# Mutating a minibinder against ribosomal RNA small subunit methyltransferase E

The target, ribosomal RNA small subunit methyltransferase E from unclassified Candidatus Margulisiibacteriota (possibly one domain): MKRVFIKSDSLYTENTLIFKEDNLHYLKNVLRVRENERIQAVDSSKHITYEATISHISKAIVKAEIISSVQADIQDQITISIIQGIPKSQKMDYIIQKCTEIGADQFYPLASKRCIPDISLKKDKKIARWQKISSEAAKQSRRITVPDIHEPVAIGNLQNIFAHHDINIILWEEENAMTLKQALKQKTPKSISLTIGPEGGFEQEEIVKMVDYGGIPVTIGNTILRTETAPIAVCAMLTYEYRL

The starting 94-residue minibinder: SESDAIDNALWKQFNAKSHKKFKKMQRKFDRKMKKVRKKLGAAGVGGAEGAAKLEKAKKKLLKKGLRKWLRKWRKQYKKLEAALEANDALARNQ

In silico complex, binder last:
């Protein structure tokens, strides 16, 4: 099911969601939604997820009729989102399992240029499998909520995602990039996204786009971590710094 | 706290200035790419060869621009670091 992030302002009235400007572009041109398609609209500030059906698509607006809503009973803790370049083999399984144990709240599989696997034909099976892994890890770790596994995204989709996070970290090993320690001197964020590349890393054009969207290139420093190790280590450091 | 609010304002100013310089780097990149397209057009280079030369120039110019932006970023971060330290020192004295 396709997702869009909304703010708690006047984007909806009664039982209708109205999408304009950036969200309109995202729904029409990036997600390419159709009339009668079901979507999720997430209000992160109220911790509400709306399920809605697209009722109208025009040049100026998209409308969706709300079917239901779910409000999560979440403590006032920082939201951690993992945006992971899809790696080879079953490394994504391991990343989701361990980051769920540590406390990650959301996962976005990222189909970037240097990704080796092409999961487009098996997308629904992969998401279902990853959601099951997340659910089992959350159960074993006695978490209140189960992290969501989102539909795979491209670099261009990150503009919307980054706009809804206070800090957007891009792991990138570059000499003059900000260190993680420097980035974590920022106090009291309500949400952080962490973007990690596949084994081959990111193209420079991809880094430029993500920085333009508000991402901050960050290096871990001393060692080169394996693709599956990096998200786990950084997720743990985020929880240490911001959750106690 | 008041100290946290000052830190957040310093970070906001730093991020805005860093992004403004990033947009300036992008404008310089766009101007340089426009010159490359004109030079190829004047030389009659098109088709697959023209596309390959444009891609090579794009990669080279992005790498150079991004590295230059990171050096400027590092200089601005040192100013931020000093300001954060001064605020922290003031808070310890209170």
């Amino acid at each position: 099911m396709k997702r869009v992030f909304i703010k708690s302002d006047s984007l909806y009235t009664e039982n209708t969601l109205i999408f304009k400007e950036d969200n309109l572009h995202y729904l029409k041109n990036v997600l390419r939604v159709r009339e009668n398609e079901r979507i999720q609209a997430v209000d992160s500030s109220k911790h509400i997820t709306y399920e809605a059906t697209i009722s109208h698509i025009s040049k100026a607006i998209v409308k969706a009729e709300i079917i239901s809503s779910v409000q999560a009973d979440i403590q006032d803790q920082i939201t951690i989102s993992i945006i992971q370049g899809i790696p080879k083999s079953q490394k994504m399984d391991y990343i989701i399992q361990k980051c769920t144990e540590i406390g990650a709240d959301q996962f976005y599989p990222l189909a970037s240029k240097r990704c080796i696997p092409d999961i487009s034909l098996k997308k629904d099976k992969k998401i279902a499998r990853w959601q099951k892994i997340s659910s089992e890890a959350a159960k074993q770790s006695r978490r209140i909520t189960v992290p969501d596994i989102h539909e795979p995204v491209a670099i261009g989709n990150l503009q919307n995602i980054f706009a809804h996070h206070d800090i957007n970290i891009i792991l990138w090993e570059e000499e003059n990039a900000m260190t993680l320690k420097q980035a974590l001197k920022q106090k009291t964020p309500k949400s952080i996204s962490l973007t990690i590349g596949p084994e081959g890393g990111f193209e420079q054009e991809e880094i430029v786009k993500m920085v333009d969207y508000g991402g901050i290139p960050v290096t871990i420093g001393n060692t080169i971590l394996r693709t599956e190790t990096a998200p786990i280590a950084v997720c743990a450091m985020l929880t240490y710094e911001y959750r106690l | 706290s008041e100290s946290d609010a000052i830190d957040n304002a310093l970070w906001k100013q730093f991020n805005a200035k860093s992004h403004k310089k990033f947009k300036k780097m992008q404008r310089k990149f766009d101007r340089k790419m426009k010159k490359v397209r004109k030079k190829l057009g004047a030389a009659g280079v098109g088709g697959a060869e023209g596309a390959a030369k444009l891609e090579k120039a794009k990669k080279k110019l992005l790498k150079k621009g991004l590295r230059k932006w990171l050096r400027k970023w590092r200089k601005q971060y040192k100013k931020l670091e000093a300001a954060l330290e001064a605020n922290d020192a003031l808070a310890r004295n209170q």

The site combines a loop-rich stretch, including W172, E174, N176 and M178, with basic K185 and K187 and a helix carrying Q204, E205, V208, V211 and D212. Two binder helices lie against it. Below, residues numbered above 94 are the target's, and all others are the binder's.

Every structure and binding outcome here is computed, and none is measured. Each round mutates the template, meaning the best design so far.

## Round 1: N8→D, H19→Q, L62→I, K63→R

The model reports impaired binding for this set. On helix 1, D8 loses the hydrogen bond N8 makes to T188, and Q19 only grazes D212, where histidine rests firmly. On helix 2, I62 and R63 both contact Q204, but the backbone hydrogen bond from 63 disappears. The lost contacts plausibly explain the decline.

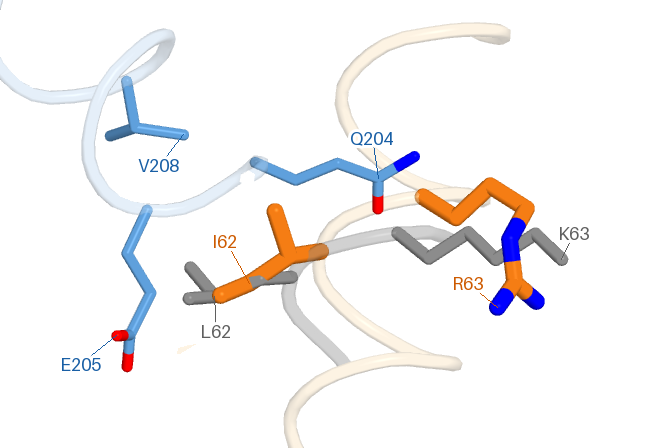
L62→I and K63→R near target Q204, E205 and V208, with old side chains gray, new ones orange and target residues blue. These views use one predicted model apiece and draw its polar contacts as dashes; the text counts only contacts that most of the models share.

## Round 2: K23→Y, Q26→K, K63→N, W73→Y

Given these mutations, the binder is predicted to bind about the same. Y23 gives up the salt bridge to D212, but K26, a helical turn away, forms its own, which may compensate. N63 adds a hydrogen bond to Q204, and Y73 covers M178 as tryptophan does. The template stays.

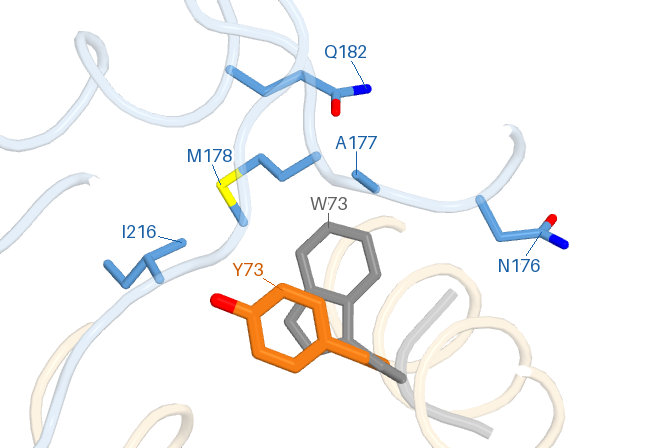
W73→Y beside target A177, M178 and Q182.

## Round 3: N8→V, K23→R, L62→H, R74→L

Computationally, this variant binds less well than the template. R23 preserves the D212 salt bridge, and H62 lies against E205 and V208. However, the hydrocarbon side chains of V8 and L74 cannot hydrogen-bond to T188 and N176, a likely cost.

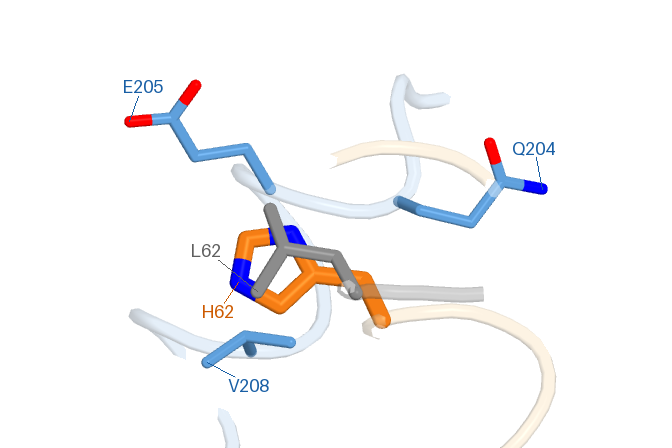
L62→H near target Q204, E205 and V208.

## Round 4: L62→Y, E81→Y

These mutations produce far looser predicted binding, with no reliable placement of the binder. In the template, L62 rests against E205 and E81 pairs with K185. Tyrosine is bulkier than leucine and lacks glutamate's charge, so either change could be responsible.

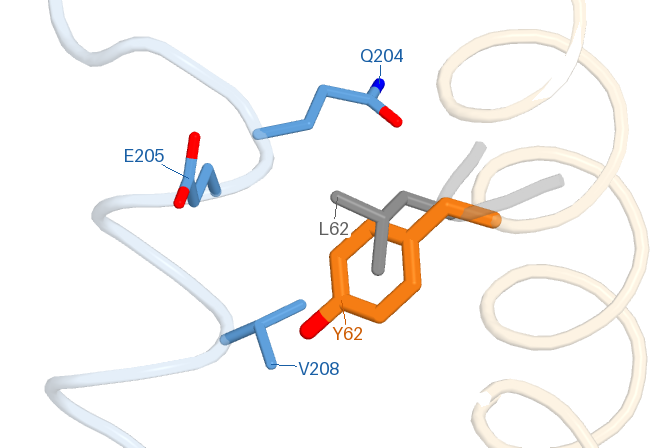
L62→Y near target Q204, E205 and V208, with the variant overlaid on the template's pose.

## Round 5: F22→I, E81→T

Against the template, this pair ranks far lower for predicted binding, and its position is uncertain. The F22 ring spans V208, V211 and D212, a surface that a smaller, branched isoleucine may cover poorly. Threonine also removes the charge that pairs with K185.

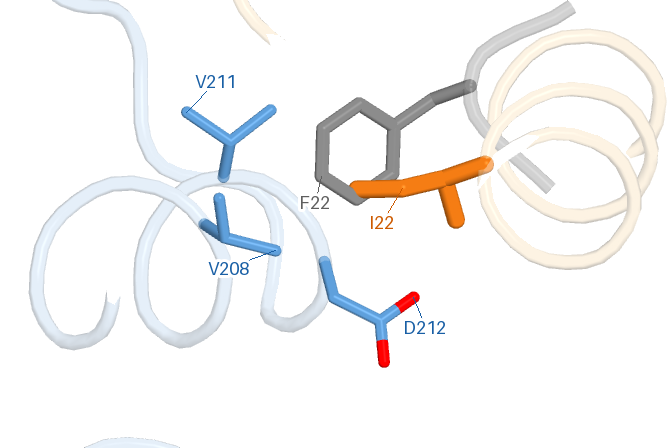
F22→I facing target V208, V211 and D212.

## Round 6: H19→Y, Y77→F

Here the prediction is that binding goes up. Y19 keeps histidine's contact with D212 and adds a hydrogen bond to it. F77 sits against M178 and Q182 as tyrosine does, so that hydroxyl seems dispensable. The new bond is a plausible cause, although the mutations are not tested apart. Both enter the template.

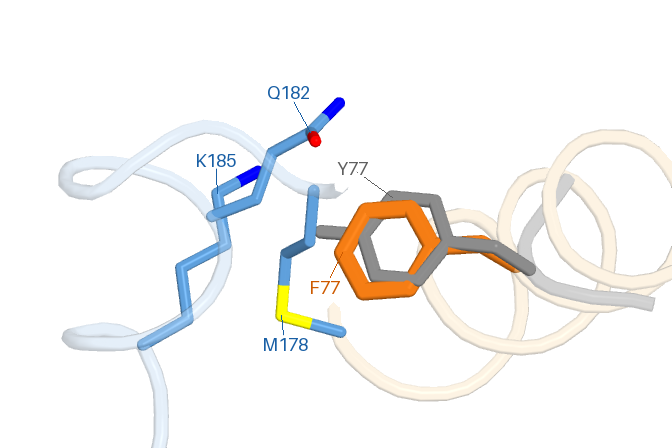
Y77→F near target M178, Q182 and K185.

## Round 7: F22→Y, L66→D, L70→D, R71→K

The model reports severely impaired binding and no dependable arrangement. Both leucines contact W172, with L66 also reaching V208 and L70 reaching E174. Aspartates would put negative charge against greasy and acidic neighbors, probably a poor match. Y22 adds a hydroxyl by the target's valines, while R71 has little contact to lose.

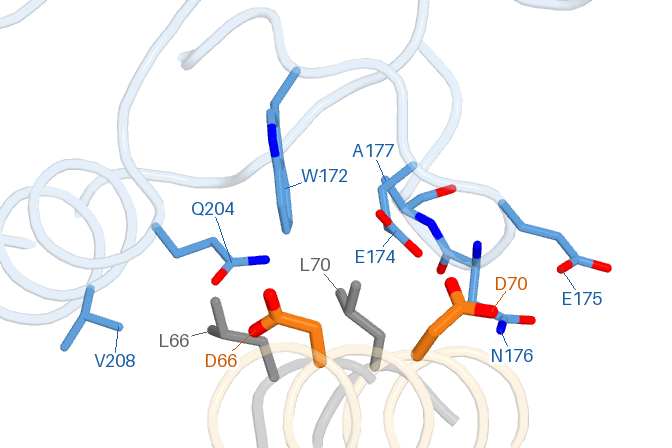
L70→D and L66→D near target W172, E174 and V208, with the variant overlaid on the template's pose.

## Round 8: D4→Q, L70→Q

With this pair, the binder is predicted to bind worse. Q4 loses a marginal contact. Polar Q70 stays against W172 but leaves E174 and N176, while R74 settles against N176. The D7–K187, N8–T188 and W11–M178 contacts also vanish, suggesting that the start of helix 1 loosens.

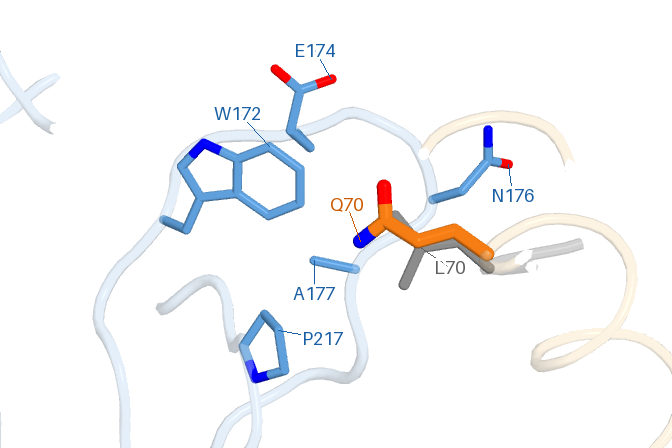
L70→Q near target W172, E174 and N176.

## Round 9: D7→T, F14→L, L66→F, R67→M

In the computation, this variant binds far less well and cannot be placed with confidence. T7 and M67 remove the charges that pair with K187 and E174. L14 offers M178 a smaller side chain, and F66 may crowd W172 and V208. Their effects cannot be separated.

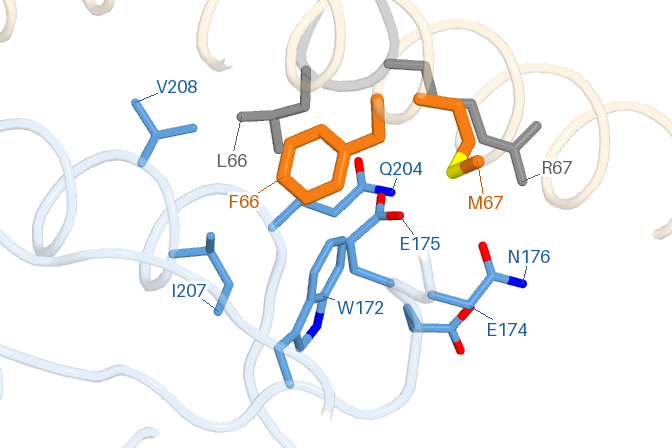
L66→F and R67→M near target W172, E174 and V208.

## Round 10: F14→Y, F22→L

These mutations produce much looser predicted binding, without a trustworthy complex. Both look conservative, yet Y14 brings a hydroxyl toward nonpolar M178, and L22 removes the flat ring from V208 and V211. The fit may depend on shape as well as hydrophobicity.

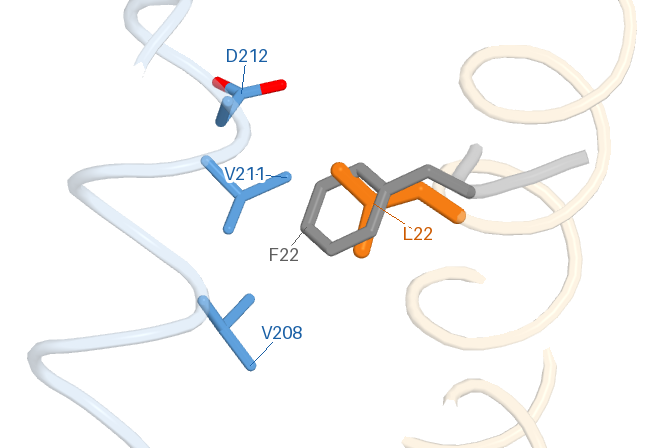
F22→L facing target V208, V211 and D212.

## Round 11: Q26→F, L70→Q

This pair ranks far below the template for predicted binding, with its placement unresolved. Q26 only brushes V208 and D212, and L70 covers W172, E174 and N176. Q70 accompanies a milder decline in round 8, so the bulky F26 ring may add a penalty.

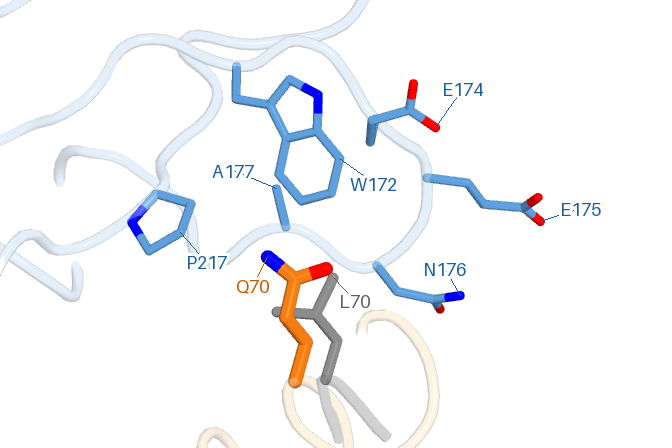
L70→Q beside target W172, E174, N176 and A177.

## Round 12: F22→W, K59→E

The prediction here is that binding goes sharply down. W22 still covers V208 and V211 but leaves D212, and E59 brings negative charge close to acidic E203. The Y19–D212 and N8–T188 hydrogen bonds and the W11–M178 contact are lost. Repulsion and an oversized ring could both contribute.

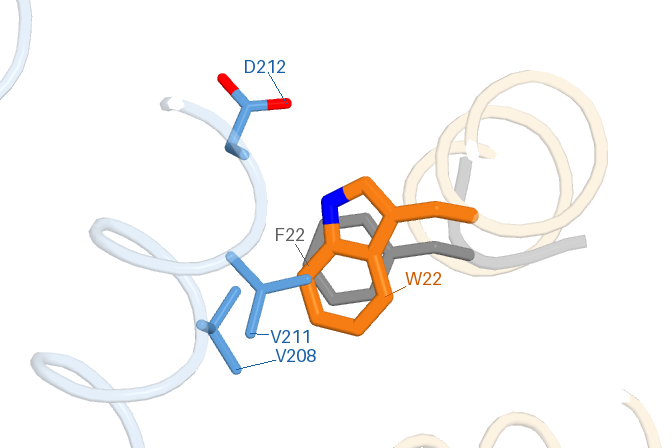
F22→W facing target V208, V211 and D212.

## Round 13: Q26→L, G46→T, K63→R, R74→K

The model reports improved binding for this set. L26 skims V208, T46 sits in a loop without lasting target contact, and R63 stays against Q204. K74 touches N176 without arginine's hydrogen bond, and L70 leaves W172. These contacts do not explain the gain. All four mutations join the template.

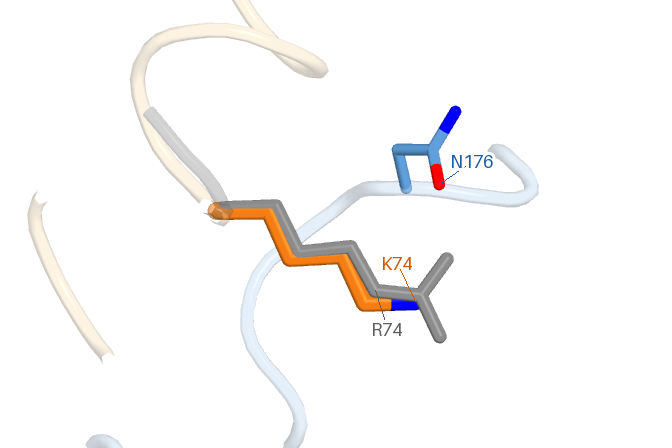
R74→K beside target N176.

## Round 14: F14→I, D88→E

Given this pair, the binder is expected to bind about as well as before. I14 loses an already faint contact with M178. The D88 and D7 salt bridges to K187 disappear, but D4 and N8 engage that residue instead, perhaps balancing the loss. The template is unchanged.

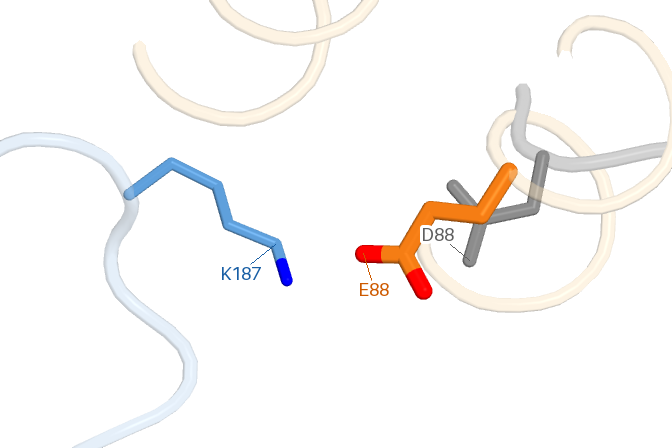
D88→E beside target K187.

## Round 15: D7→E, Y19→M

Computationally, this variant binds less well than the template. E7 preserves the K187 salt bridge. Y19 hydrogen-bonds to D212, including its backbone, whereas methionine has no hydroxyl and makes only glancing contact. That loss is the likelier cause, even though L70 regains W172.

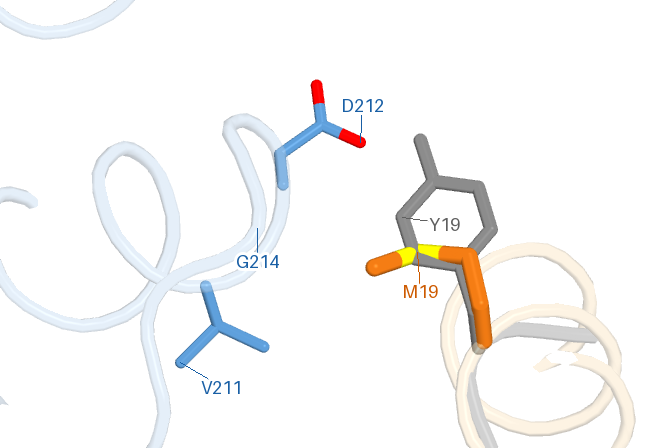
Y19→M near target V211, D212 and G214.

## Round 16: L66→Q, E81→N

These mutations produce far looser predicted binding and no convincing placement. Q66 puts a polar amide where leucine meets V208, and neutral N81 cannot form the K185 salt bridge. Either could matter.

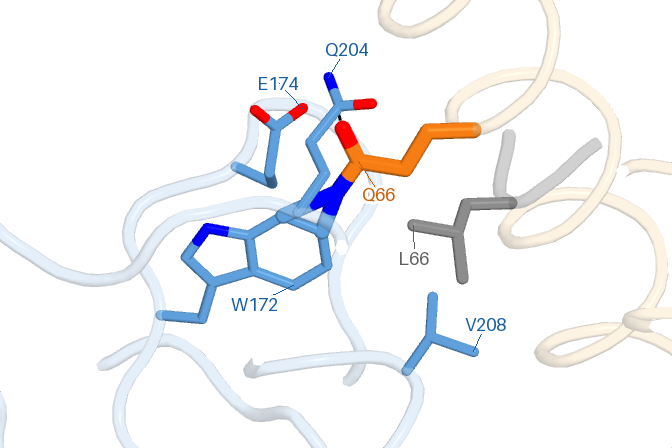
L66→Q near target W172, Q204 and V208.

## Round 17: D7→S, W73→Q

Against the template, this pair ranks higher for predicted binding. S7 gives up the K187 salt bridge, and Q73 only skims M178, where tryptophan covers both A177 and M178. Meanwhile, D4 settles against K187, F14 against M178 and L26 against V208. Smaller side chains may let the helices seat better. Both mutations are kept.

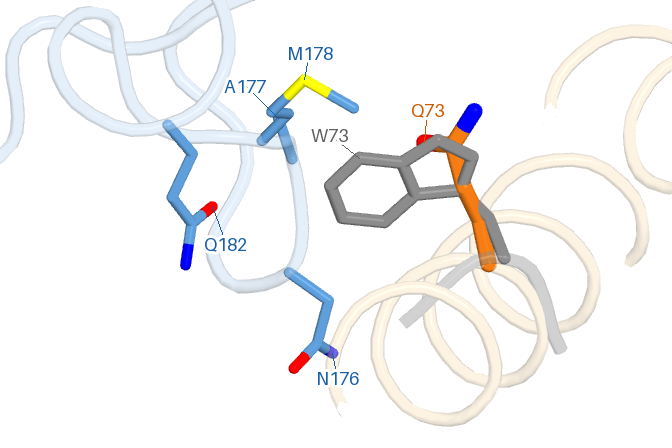
W73→Q near target A177, M178 and Q182.

## The resulting design

The round 17 design is the best overall, with a confidently modelled interface and far better predicted binding than the start. It carries D7→S, H19→Y, Q26→L, G46→T, K63→R, W73→Q, R74→K and Y77→F.

Its sequence: SESDAISNALWKQFNAKSYKKFKKMLRKFDRKMKKVRKKLGAAGVTGAEGAAKLEKAKKKLLRKGLRKWLRKQKKQFKKLEAALEANDALARNQ

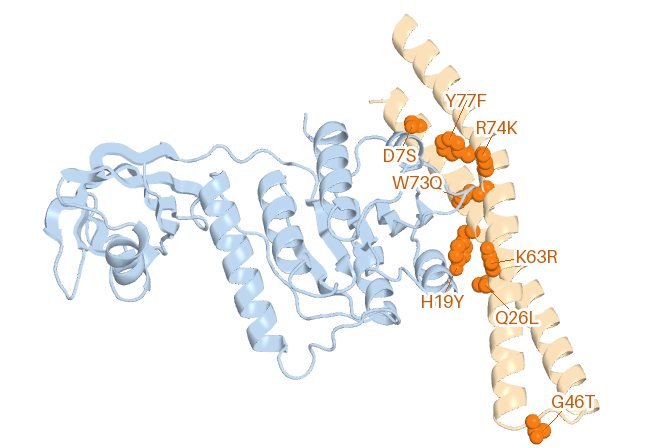
The whole final complex, with the target pale blue, the binder pale orange and side chains that differ from the start as orange spheres.

## What this target wants

No mutation is tested alone, so these preferences are inferences. The predictions favor nonpolar cover for V208, V211 and W172, with phenylalanine at 22 and leucine at 66, supported by W69. Every variant that changes 22 or 66 fares far worse. Keeping leucine at 62, against E205, and at 70, against the loop around N176, is also favored. W11, F14 and F77 cover M178, while a large ring at 73 appears unnecessary.

Around these patches, the predictions favor polar partners: tyrosine at 19 to hydrogen-bond with D212, and K23, K58 and R67 opposite D212, E205 and E174. Glutamate at 81 pairs with K185, and every variant lacking it fares far worse, whereas the salt bridge from 7 to K187 seems expendable.

The predictions argue against resizing the ring at 22, placing polar or acidic side chains at 66 and 70, neutralizing 81, and bringing negative charge near E203.